Side-chain substitutions in a minibinder against ClpS

The starting design was a 76-residue helical minibinder, modelled against the ATP-dependent Clp protease adapter protein ClpS from Paraburkholderia phymatum. All structures were computer-generated, and effects on binding were predicted by scoring them, with nothing measured.

Target sequence: MAIIPDKQDNTVLERQEQKLKPPAMFKVVLLNDDFTPMEFVVMIVQEYFNKDRETATQIMLKVHREGRGVCGVYTRDIASTKVEQVVTHARQAGHPLQCVMEEA

Starting binder: SESERLERRLAELVRTRAGVEDPEVVSLAARLAMESVERLPTGDEELEAEIEEAAFEKYAKMAERLERRRRRAEQQ

Folding the sequences together gives this model.
Amino acid sequence: MAIIPDKQDNTVLERQEQKLKPPAMFKVVLLNDDFTPMEFVVMIVQEYFNKDRETATQIMLKVHREGRGVCGVYTRDIASTKVEQVVTHARQAGHPLQCVMEEA
Amino acid sequence: SESERLERRLAELVRTRAGVEDPEVVSLAARLAMESVERLPTGDEELEAEIEEAAFEKYAKMAERLERRRRRAEQQ
């Protein structure tokens, strides 16, 4: 859309306000499966999401009970790195654990 | 590890067409649930009970999935 002089100041201000908004945030989510050991899930949550053991255990239980659990919320690049690290570690350990990201 | 041995035992029992309701499968799932609590010590009795319940449900579901795999292999 071309810039129209009678709305130019408001349009420019709205674009600048949007540029100053915080970046989009993403949830990193673990999905339940029937084969990944529960203690492996707890270890993953502790190692990659900086949770203490009690909190990581609660997240693991939520994954089991509800099918999924949010491990943390990050900017896009950090969330993507977390997903890659978790999946890589799980596959190296022989587990089918799935990890995804979704916009918060 | 003990959990790995018990999981192999569970897989062997499923070869006999055992399901979750089979007493031997149920007993082994209960043993595996107790082992899960031991591997996730918390000192919180309520949390440990939640772990045990969830672990039992997980191993029961694992047995169902292994039985399904076995039945498919037998049908080839």

The binder's third helix supplied most of the interface. Its Leu47 and Ile51 rested on target Thr57, Glu50 formed a salt bridge with target Arg65, and Ala54 and Glu57 met target His64. Further along, binder Lys58, Met62, Arg65, Leu66 and Arg69 lined the target loop from Asp33 to Pro37. Binder Arg39, in helix 2, paired with target Glu39, while the adjacent loop residue Leu40 sat against target Met38, Glu39 and Val42. Each mutant was compared with the parent sequence, meaning the best design up to that point.

1. M62F ranked about level with the parent sequence and was not kept. Binder Met62 had touched target Phe35, whereas the phenylalanine found no lasting partner, and binder Leu66 and Arg69 also left Phe35. Gains elsewhere, including a salt bridge from binder Glu53 to target Arg65, may have compensated.

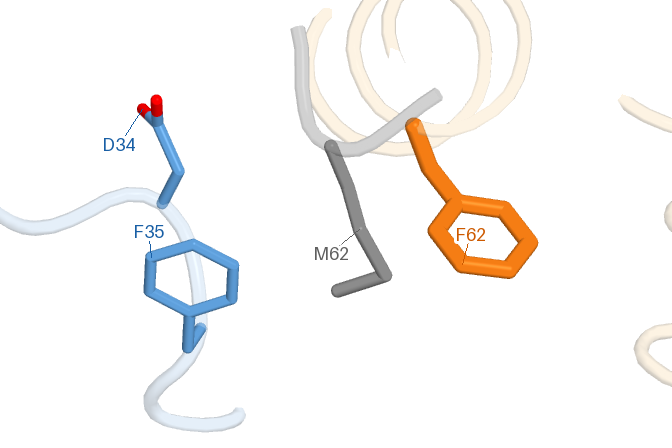
M62F beside target Asp34 and Phe35, with the old side chain gray, the new one orange and target residues blue. Only one of the repeated predictions is pictured each time, with dashes for its possible hydrogen bonds; the description keeps to bonds found in a majority of the models.

2. E50Q, A54Y and M62Y together were far inferior by the score and were dropped. The original helix 3 residues had contacted target Arg65, His64 and Phe35, respectively, but the mutant could not be placed reliably on the target. Removing a salt bridge and crowding an alanine site are plausible causes, though neither was isolated.

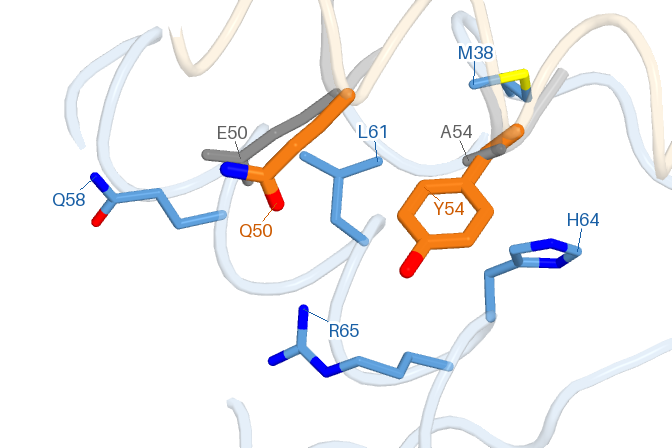
A54Y and E50Q with target Met38, Leu61, His64 and Arg65.

3. The mutant carrying M34R, K58F and E64R ranked better and became the parent sequence. Binder Lys58 had hydrogen-bonded to the backbone of target Asp33 and Thr36; Phe58 instead lay against target Asp34, Phe35 and Thr36. Binder Lys61 also took over from binder Arg65 as the salt-bridge partner of Asp34. Binder positions 34 and 64 had no persistent contacts before or after, making K58F the likeliest contributor, although this mutant alone could not establish that.

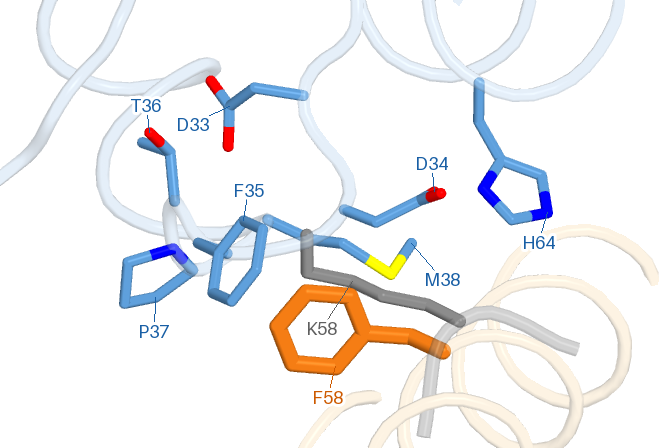
K58F with target Asp33 through Met38 and His64.

4. R69E made no appreciable difference to the score and was left out. In this parent sequence, binder position 69 on helix 3 no longer engaged the target, and glutamate did not either, which probably explains why reversing the charge mattered so little.

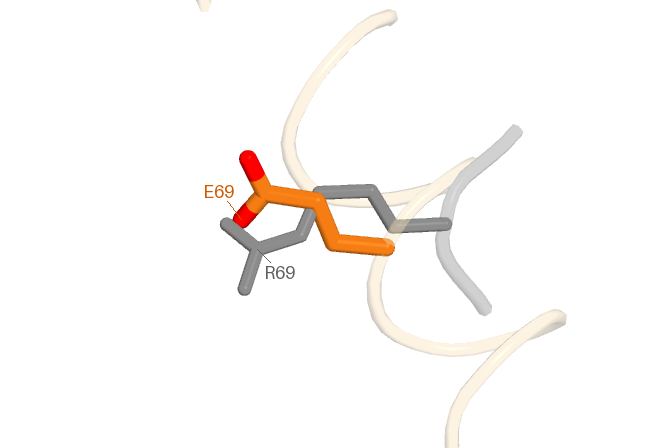
R69E, with no target residue near enough to draw.

5. L28R was predicted to stabilize the complex and was carried forward. Neither leucine nor arginine at this helix 2 position held a contact with the target. Elsewhere, binder Phe58 reached target Pro37 and binder Lys61 lost its packing against target Asp34, but these shifts do not clearly explain the gain.

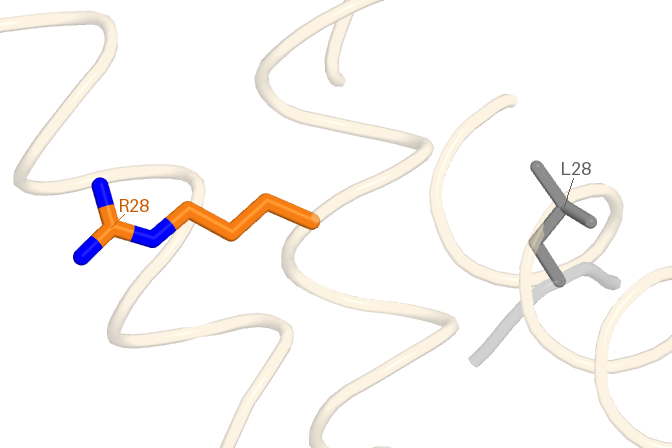
L28R, with the old binder overlaid on the new pose and no target residue close enough to show.

6. A54N ranked far worse and was discarded. Binder Ala54 had fitted against target Met38 and His64, while asparagine met target Leu61 instead. Binder Glu57 lost its hydrogen bond to His64, and binder Phe58 came off target Phe35 and Thr36. The site seemed to suit a methyl group, with a larger, polar amide disturbing the neighboring contacts along helix 3.

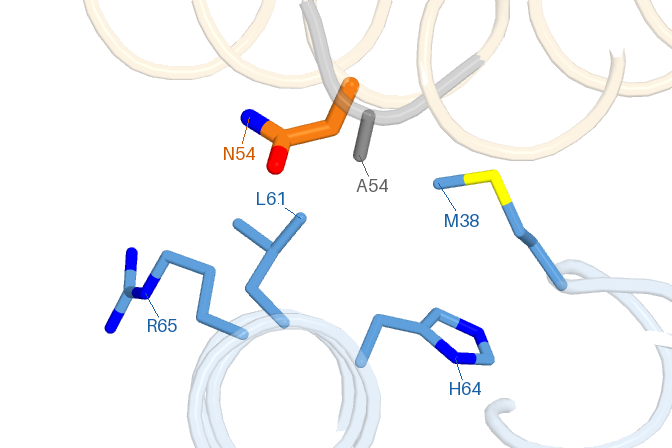
A54N among target Met38, Leu61, His64 and Arg65.

7. K61E was predicted to destabilize the complex, so lysine stayed. The substitution replaced a salt bridge between helix 3 and target Asp34 with two neighboring negative charges. Their repulsion probably outweighed gains such as a hydrogen bond from binder Thr42 to target Glu54.

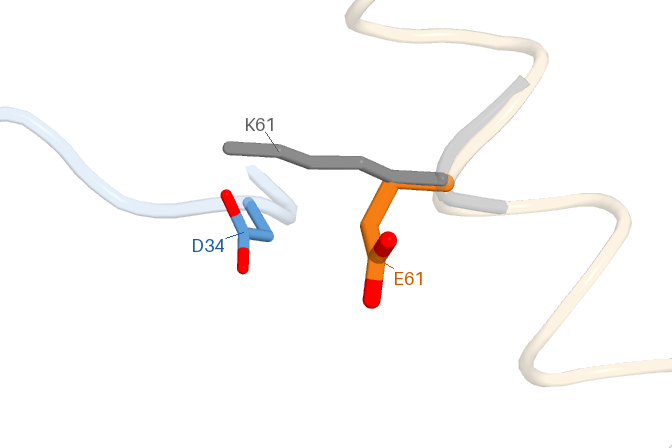
K61E next to target Asp34.

8. With F58V, the ranking hardly moved, and the parent sequence was retained. Valine gave up the ring's contacts with target Asp34 through Pro37 and leaned on target Met38 instead. A smaller hydrophobic side chain could apparently serve about as well by using a different partner.

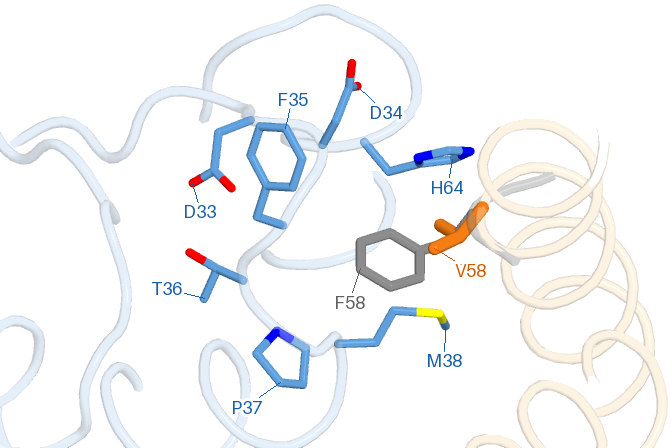
F58V with target Asp33 through Met38 and His64.

9. L40W was inferior by the score and was not adopted. Tryptophan in the binder loop kept leucine's contacts with target Met38, Glu39 and Val42, reached target Thr57 and Met60, and hydrogen-bonded to Thr57. The added contacts do not explain the decline; accommodating the bulky indole may have carried a cost.

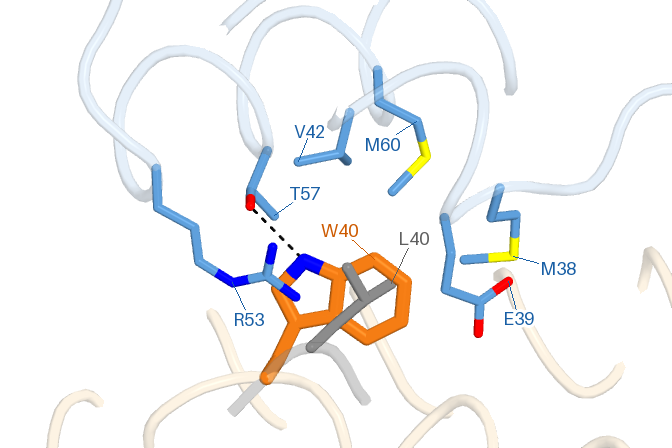
L40W among target Met38, Glu39, Val42, Thr57 and Met60.

10. F58Q scored much like the parent sequence, which stayed in place. Glutamine exchanged the ring's packing for hydrogen bonds to the backbone of target Asp34 and Thr36. Loops often leave backbone groups available, which could explain how a neutral polar side chain matched a hydrophobic one here.

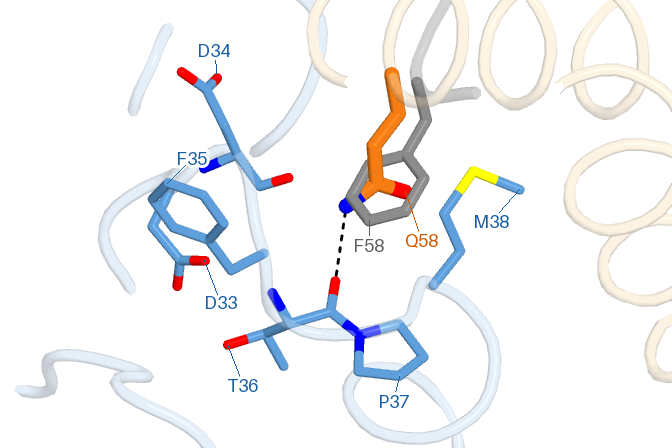
F58Q alongside target Asp33 through Met38.

11. Combining S36E, V37I and F58H gave a mutant that ranked worse and was set aside. In helix 2, binder Ser36 had hydrogen-bonded to target Glu39, whereas Glu36 contacted target Pro37 and Met38, bonding to the latter's backbone. Binder position 37 remained off the interface, and His58 kept only target Asp34 and Phe35 as partners. Binder Arg39 also lost its salt bridge. Either the added acid near Glu39 or the reduced loop coverage could have been responsible.

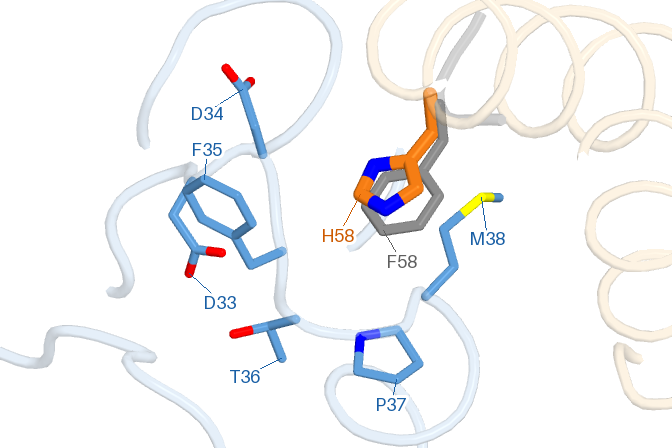
F58H with target Asp33 through Met38.

12. R39D left the predicted stability essentially unchanged and was not kept. This helix 2 position lost its salt bridge and placed a like charge near target Glu39, while its backbone hydrogen bond to target Arg53 survived. The ion pair may have contributed little, as often happens where water screens the charges.

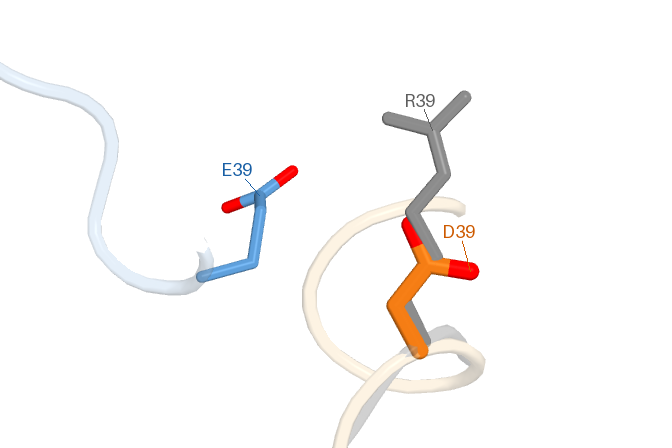
R39D beside target Glu39.

13. E53I was superior by the score and entered the parent sequence. Binder Glu53, on helix 3, had only grazed target Arg65, and isoleucine made no consistent contact. The interface offers no direct explanation, although removing a charge from a glutamate-rich stretch might have eased repulsion within the binder.

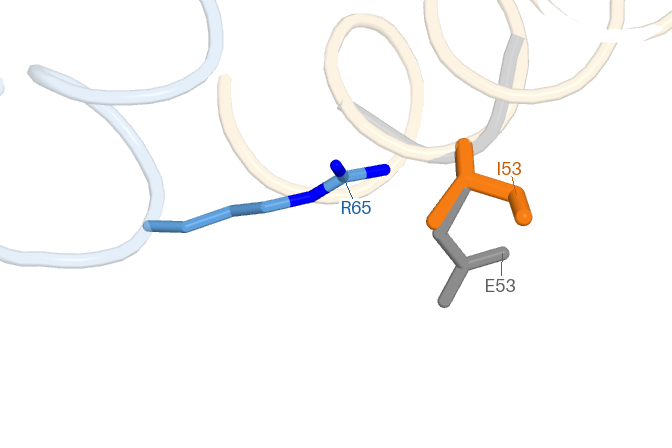
E53I with target Arg65.

14. K61W was predicted to destabilize the complex greatly and was rejected. Tryptophan lay against target Asp34 and Phe35 but could not replace lysine's salt bridge, and binder Arg65 lost its hold on both residues. Together with K61E, this suggested that a positive charge facing Asp34 was worth more than extra contact surface.

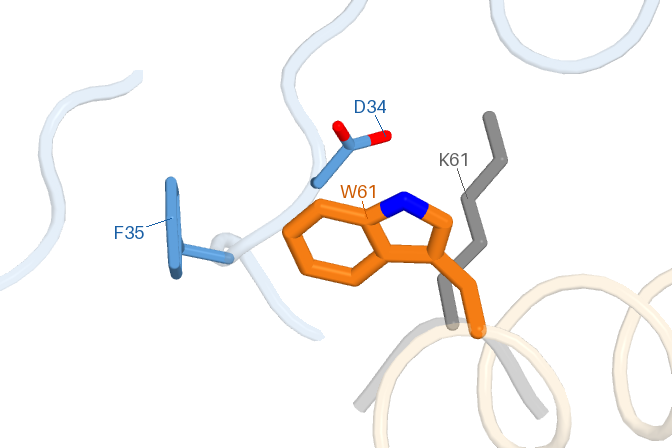
K61W beside target Asp34 and Phe35.

15. F58K, which restored the starting residue, ranked far worse, so phenylalanine remained. Lysine again bonded to the backbone of target Asp33 and Thr36 and touched target Pro37 and Met38, while binder Arg65 lost its hydrogen bond to target Asp34. This isolated reversal supported K58F as a source of the third mutant's gain. Since valine and glutamine were tolerated, the likely problem was the cost of partly burying lysine's charge.

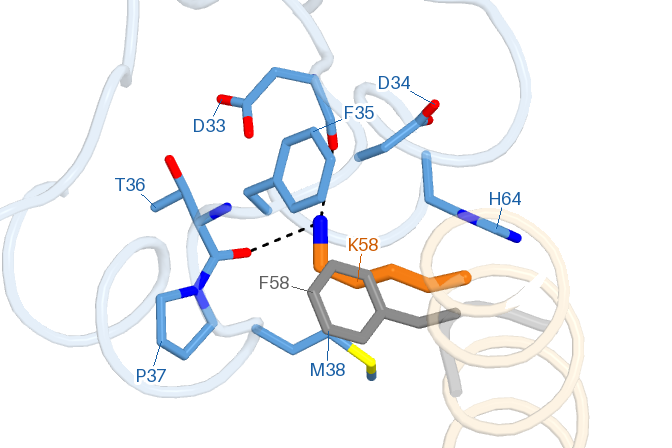
F58K with target Asp33 through Met38 and His64.

The best design overall was mutant 13, carrying L28R, M34R, E53I, K58F and E64R. It ranked far better than the start, and its interface was predicted with confidence.

Final binder: SESERLERRLAELVRTRAGVEDPEVVSRAARLARESVERLPTGDEELEAEIEIAAFEFYAKMARRLERRRRRAEQQ

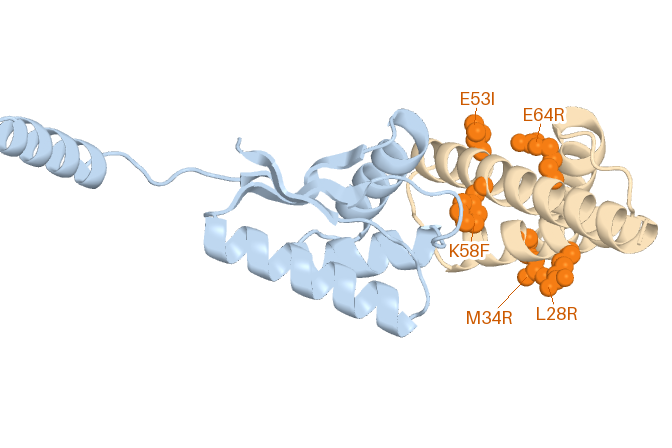
The final complex, with the target pale blue, the binder pale orange and side chains that differ from the start as orange spheres.

For this target, the predictions favored a binder helix running from the target's Thr57 and His64 to its Asp33–Pro37 loop. On that helix, they preferred small Ala54 against target Met38 and His64, positive Lys61 opposite target Asp34, and an uncharged residue at 58, where phenylalanine, valine and glutamine were comparable. In the binder loop, leucine at 40 suited the target's Met38 and Val42 patch better than tryptophan. Binder Leu47, Glu50, Ile51, Glu57 and Arg65 supplied further hydrophobic and polar contacts but were never changed individually, while the charge at binder position 39 mattered little. Away from direct contact, binder Arg28 and Ile53 were favored for unclear reasons.

The predictions argued against asparagine, and possibly other larger residues, at binder position 54, lysine at 58, an acid or bulky aromatic at 61, and tryptophan at 40, even where such changes added contacts.